Engineer: How does a small helical binder cover a greasy patch while also satisfying the polar and charged groups around it? That is the problem posed by this site on a STAS domain-containing protein from Pseudonocardia.

The target sequence is MDPSIVPLHTVRVGDPDADDVVVCEVRGEIDVSNVGELHAGLAEAFARGRAVVVDLSRVHFFASAGIRALFDACADHSPDRPMAVVTGPGVRTILRICGLASVAPCLSDREAAARACGDALSGRRS

The starting 70-residue minibinder is SLIRFFYREAKLFSAKDLEGLEKLSPQDIAFVAFTLVQDRPGEREEVREVLEKLAKKRDSELLKELLEYI

The two are predicted to dock like this:
Amino acid sequence: MDPSIVPLHTVRVGDPDADDVVVCEVRGEIDVSNVGELHAGLAEAFARGRAVVVDLSRVHFFASAGIRALFDACADHSPDRPMAVVTGPGVRTILRICGLASVAPCLSDREAAARACGDALSGRRS
Amino acid sequence: SLIRFFYREAKLFSAKDLEGLEKLSPQDIAFVAFTLVQDRPGEREEVREVLEKLAKKRDSELLKELLEYI
């Protein structure tokens, strides 16, 4: 391992809430060296619930590989299984510039993101 | 989507190739440029130079904002 590289990250997948929304919480830094764990976490989250909130509020570095993983998850699951993203200041700008908002709601907190997922699920049932 | 297509093809691109993409949407151009800066750090300055030309040519505030970010 290159001693100048210290990957600090976690990907945690929660249990479905009452609306079958699962939170996939990401912390730290995501780049090409660890994006496989993000892919796996997203797949697990969509396997557990009908909709997924990807919480990036604790992420302070998010490389293009991570952005690609989010686009892939949307393409693979939406609109049948909605995805919403929680953004913090570290990643909000680049996600907007790269157009993530065109495929998934990007919101500032988990409650708003979960509500967007629940609304999307309710609208589809109606 | 076009973003998913450029994800698959972006690793074939270099800074020189970015100029040939001037007809794409600013968001697609931005994604490719950001990918190049990340994947090819030695080409960062060349990517910035091409992006400056594209931002001016397209009169694109989004591309100008990306320049300030990178």

Analyst: The target's helices present nonpolar I67, F71, I94, I97 and C98 beside polar S64 and charged R68, D72 and R96. Every structure and outcome here comes from computation, with no lab measurement. Each mutant is compared with the current lead, initially the starting design.

Engineer: What does I3R do in the binder's first helix?

Analyst: It is predicted to be tolerated, scoring about level, and is not adopted. Isoleucine rests against target F71, while arginine only grazes F71, C98, G99 and S102. That suggests the original contact contributes little.

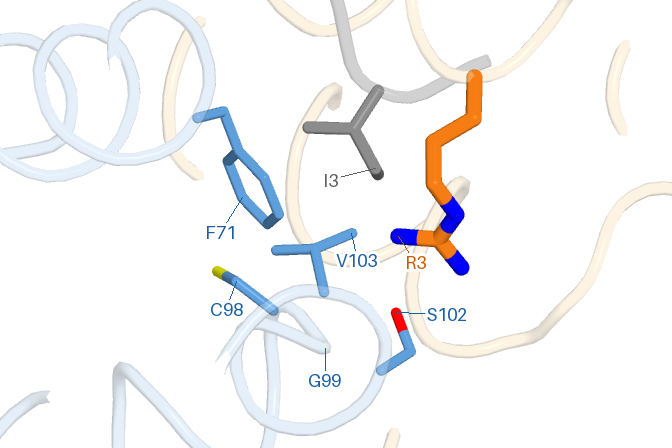
I3R is shown near target F71, C98, G99 and S102, with the old side chain gray, the new one orange and target residues blue. Throughout, dashed lines are the polar contacts of just the one model drawn; only those that persist from model to model count as bonds in the text.

Engineer: And E65R+L66V, in helix 5?

Analyst: This mutant scores far below the lead. Binder E65 forms a salt bridge with target R96, and both E65 and L66 lie against target I97. Facing arginine with arginine while shortening the leucine could undo both interactions, but the mutant has no reliable pose to confirm it.

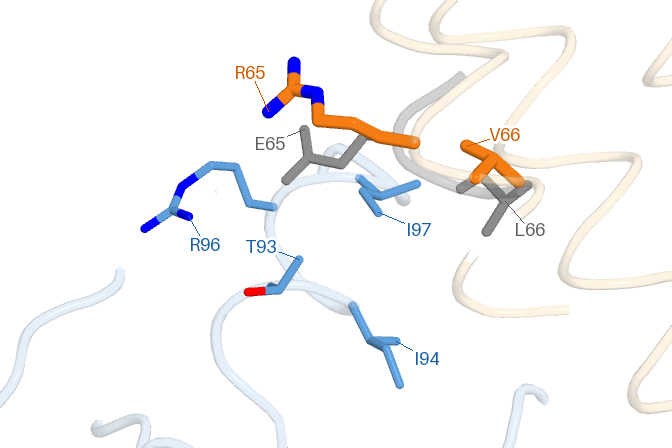
E65R+L66V is shown with target T93, I94, R96 and I97.

Engineer: What about F34Y, in helix 3?

Analyst: It is predicted to bind far better and becomes the current lead. The ring keeps its packing against target A63, S64, I67 and I94, and the added hydroxyl allows a hydrogen bond to the backbone of target F62. Binder Q27 also gains one to the backbone of target R96. Tyrosine seems to suit a spot where nonpolar surface meets an accessible loop backbone.

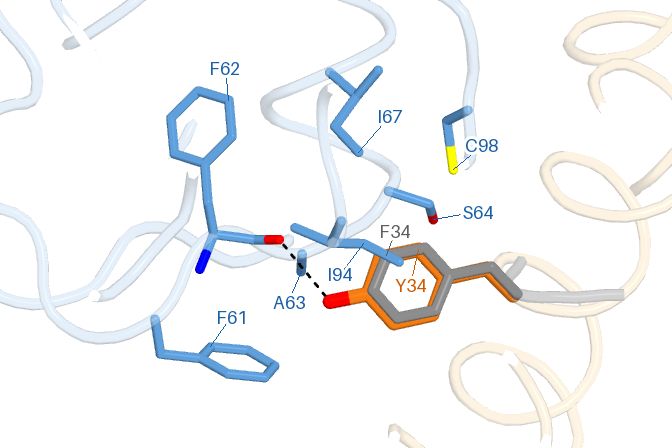
F34Y is shown among target F62, A63, S64, I67 and I94.

Engineer: How does Y7R+A30I+L62R fare, spread over three helices?

Analyst: It is predicted to be very damaging. Binder R7 keeps tyrosine's contact with target R68 and adds a salt bridge to D72. Binder I30 presses on target I97 and C98, which alanine only brushes, and R62 trades leucine's packing on I97 for hydrogen bonds to the backbone there. Meanwhile binder Q27 loses its hold on target R96 and G99, and F31 shifts from target S64 toward F71. The new contacts may come at the cost of the overall fit.

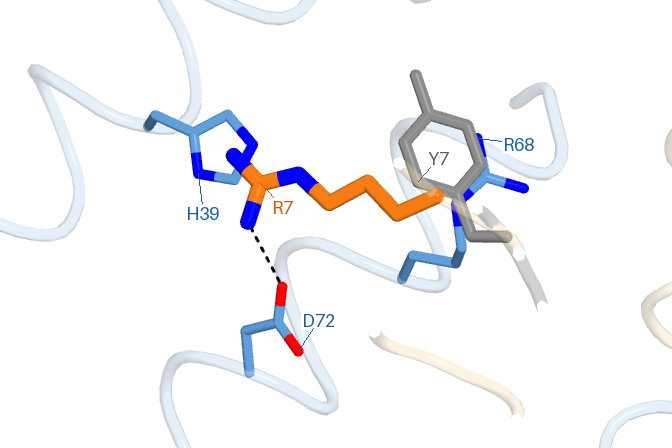
Y7R is shown with target H39, R68 and D72, the old binder laid onto the new pose.

Engineer: What happens with F31L+Y34V?

Analyst: Predicted binding is far worse, and the binder's placement becomes uncertain. In the lead, F31 covers target S64, I67, R68 and C98, next to Y34. Smaller aliphatic side chains probably leave this patch underfilled, and valine cannot make tyrosine's hydrogen bond.

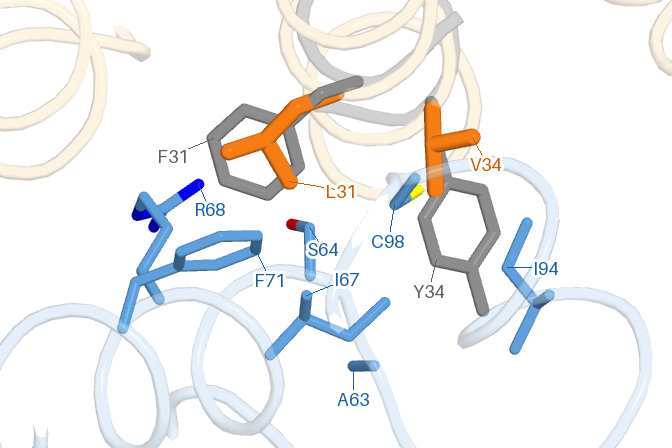
F31L+Y34V is shown with target S64, I67, R68, I94 and C98.

Engineer: And R4N+E65Y?

Analyst: The pair scores far below the lead, without a dependable pose. It removes the salt bridges from binder R4 to target D72 and from binder E65 to target R96. Neutral replacements plausibly weaken the charge pairing, though I cannot separate their effects.

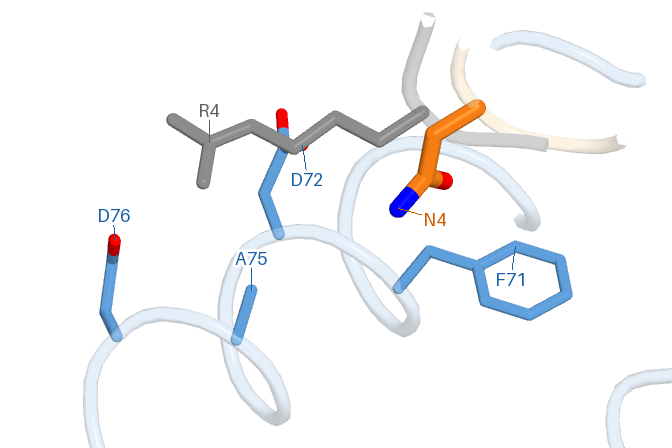
R4N is shown near target F71, D72, A75 and D76.

Engineer: What if R4A+Y34R is made?

Analyst: That is predicted to be very harmful, with no convincing arrangement of the complex. Alanine gives up the bridge to target D72, and arginine puts a flexible, charged chain where a ring meets target I67 and I94. Either could be responsible.

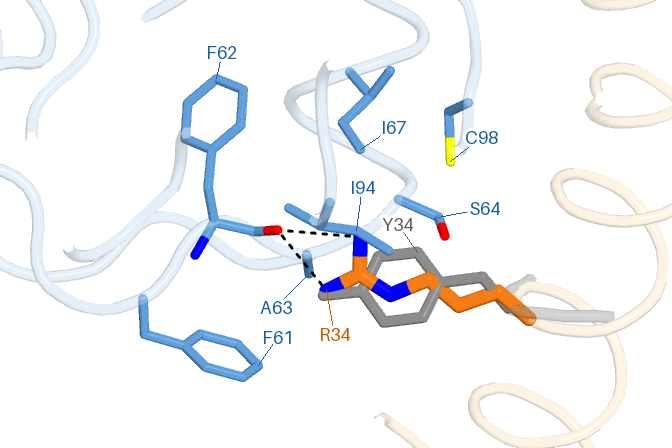
Y34R is shown among target F62, A63, S64, I67 and I94.

Engineer: How about Q27I alone, in helix 3?

Analyst: It is predicted to bind far worse. Glutamine touches target G99 and hydrogen-bonds to the backbone of R96. Isoleucine's side chain cannot donate that bond, so this position probably needs a polar group, although the mutant's pose is too uncertain to inspect.

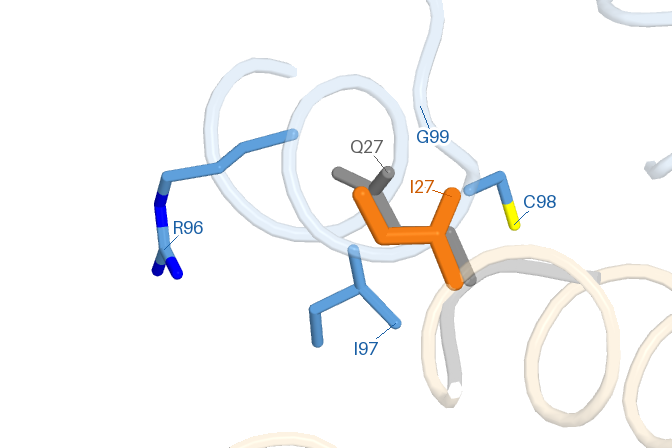
Q27I is shown by target R96, I97, C98 and G99, the mutant laid onto the earlier design's pose.

Engineer: What does T35D+L62N+L66N give?

Analyst: A score far below the lead, and no trustworthy pose. Binder T35 hydrogen-bonds to target S64, while both leucines cover target I97. Asparagines are poor partners for that nonpolar side chain, and aspartate replaces a hydroxyl with a charge, so there are several plausible causes.

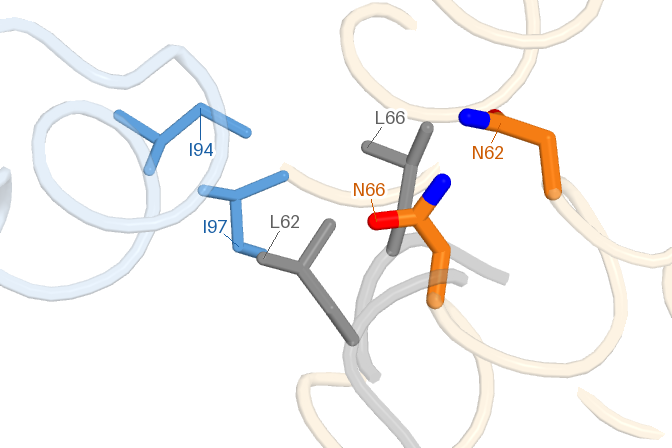
L62N+L66N is shown beside target I94 and I97.

Engineer: And Y34W?

Analyst: Tryptophan is predicted to be harmful, so tyrosine stays. It still hydrogen-bonds to the backbone of target F62, but its packing moves off A63 and I67 and onto F61 and C98. Binder Q27 also loses its bond to target R96. The larger ring apparently fits less well, even with the local hydrogen bond preserved.

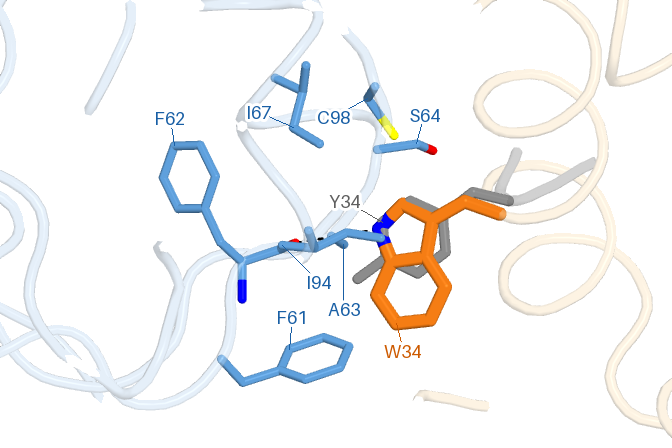
Y34W is shown among target F61, F62, S64, I67, I94 and C98.

Engineer: How does Y34M+Y69D compare?

Analyst: It scores far lower, and the model cannot place it with confidence. Methionine lacks the ring and the hydroxyl that reaches target F62. Aspartate puts a charge where binder Y69, in helix 5, lies on target T93 and I94. Both changes likely reduce coverage of I94.

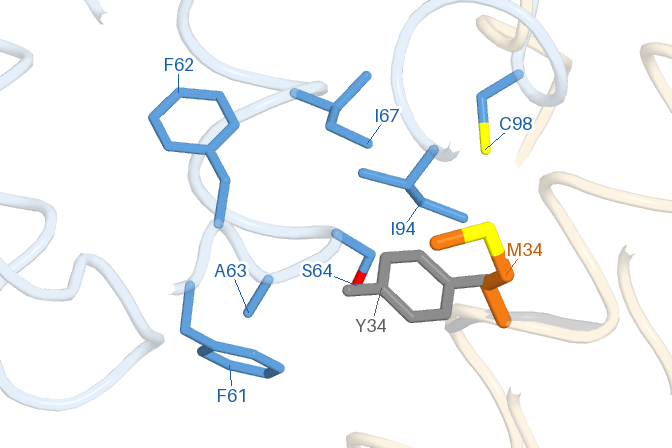
Y34M is shown with target F62, A63, I67 and I94, the mutant laid onto the earlier design's pose.

Engineer: What about Q27H+L62I?

Analyst: This pair is predicted to be advantageous, and both changes enter the current lead. Histidine keeps glutamine's contacts with target G99 and the R96 backbone, and adds a hydrogen bond to the I97 backbone. Binder I62 sits on target I97 as leucine does. Helix ends often expose carbonyls to donors like histidine, which may explain the gain, but neither change is tested alone.

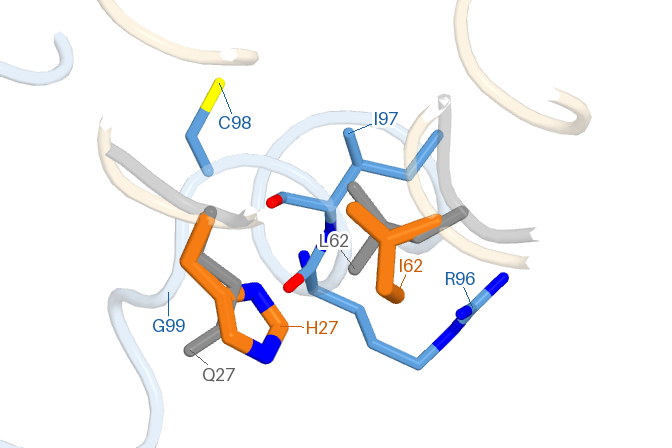
Q27H+L62I is shown with target R96, I97, C98 and G99.

Engineer: And T35F+E65F+Y69F?

Analyst: The three phenylalanines are predicted to be very damaging, leaving the pose unresolved. They remove the hydrogen bond from binder T35 to target S64, the bridge from binder E65 to target R96, and the hydroxyl of binder Y69. Extra nonpolar bulk seems a poor substitute for those polar groups.

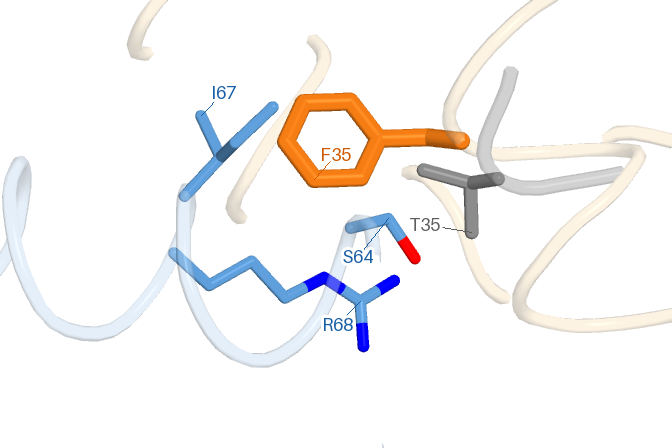
T35F is shown beside target S64, I67 and R68.

Engineer: What comes of Y7V+A10P+T35S?

Analyst: It scores above the lead and replaces it, with all three changes kept. Binder V7 gives up tyrosine's hydrogen bond to the target A65 backbone but packs against R68, F71 and D72. Loop residue P10 meets target R68, where alanine has no steady contact, and binder S35 keeps the bond to target S64 while adding one to R68. Binder F6 and D39 also engage R68, by packing and a salt bridge, while binder R4 leaves target F71 and F31 leaves target S64. The shared benefit appears to be a better enclosure for that arginine.

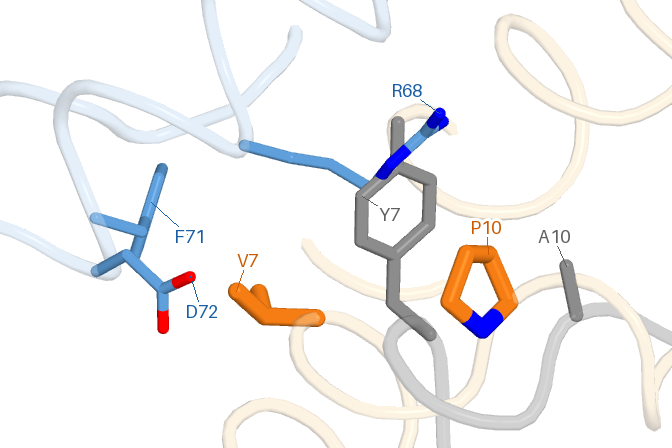
Y7V+A10P is shown with target R68, F71 and D72, the old binder laid onto the new pose.

Engineer: How does F6E+R8K+Q38H do?

Analyst: It is predicted to bind far worse. Binder K8 gains packing on target R68 and a bridge to D72, which arginine only skims, but E6 loses phenylalanine's contact with R68. Binder H38 lies against target F61 and A63 without glutamine's hydrogen bonds to S64. Binder V7 and S35 also let go of target R68. The new bridge apparently cannot repay those losses.

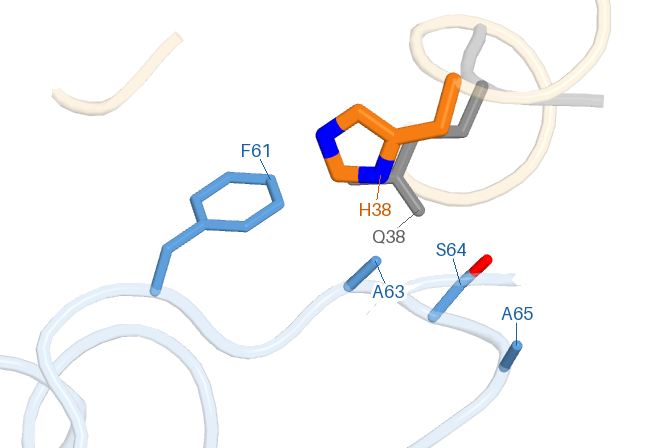
Q38H is shown with target F61, A63, S64 and A65.

Engineer: And the binder's D39N, in helix 3?

Analyst: It scores below the lead. Asparagine is similar in size but neutral, and the salt bridge to target R68 disappears. Binder F6 and S35 lose R68 too, and V7 loses target F71. The charge probably helps hold the arginine where its other partners can reach it.

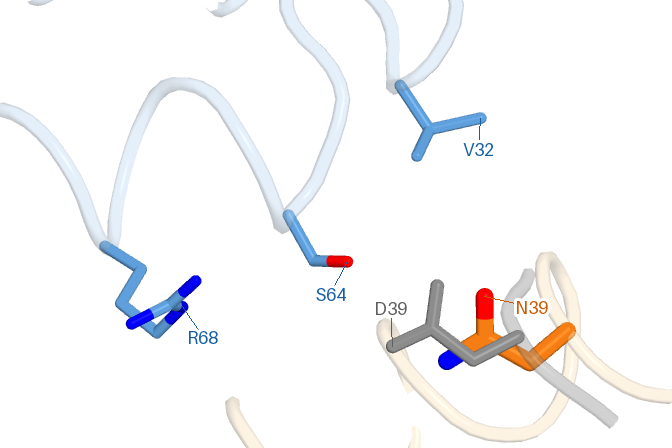
Binder D39N is shown near target V32, S64 and R68.

Engineer: What about Q38Y+E65Q?

Analyst: The mutant is predicted to be very harmful. Binder Y38 touches target F61 but abandons A63 and the hydrogen bonds to S64. Binder Q65 still packs on target I97, with a neutral hydrogen bond to R96 replacing the salt bridge. Either loss of polar anchoring could account for the drop.

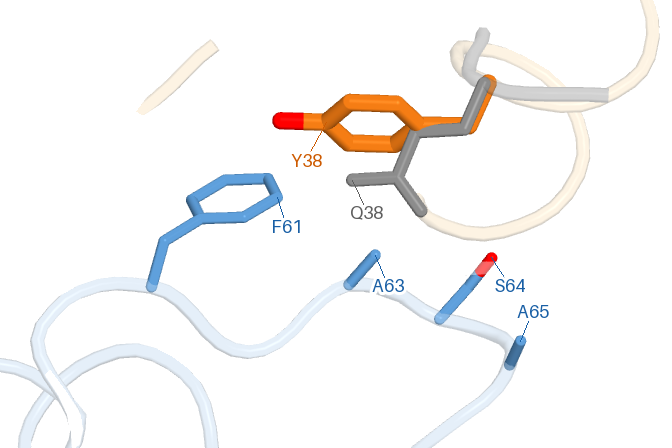
Q38Y is shown with target F61, A63, S64 and A65.

Engineer: Which design is best overall?

Analyst: The one carrying Y7V+A10P+Q27H+Y34Y's precursor change, F34Y, together with T35S+L62I. It scores far above the start, with a confidently predicted interface.

Its sequence is SLIRFFVREPKLFSAKDLEGLEKLSPHDIAFVAYSLVQDRPGEREEVREVLEKLAKKRDSEILKELLEYI

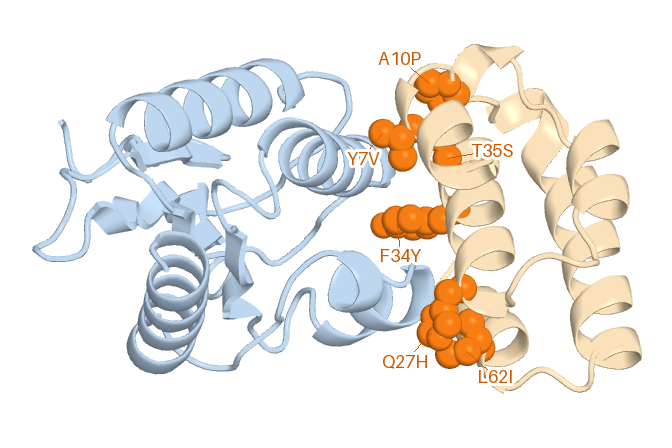
The final complex shows the target pale blue and the binder pale orange, with side chains that differ from the start as orange spheres.

Engineer: So what does this target want from a binder?

Analyst: The predictions favor an aromatic center on binder helix 3, with F31 and Y34 covering target I67 and C98, and the tyrosine reaching the F62 backbone. Binder position 27 favors a hydrogen-bond donor, such as histidine, for the backbone around target R96 and I97. Target R68 is best served by binder F6, V7 and P10 for packing, a small hydroxyl at 35 and a negative charge at 39.

With less certainty, because they change only in combinations, the predictions favor binder Q38 for target S64, E65 for target R96, and nonpolar packing from binder 62, 66 and 69 over target I97 and I94. They argue against isoleucine at binder 27, tryptophan at 34, a neutral amide at 39, and adding salt bridges at the expense of existing packing and hydrogen bonds.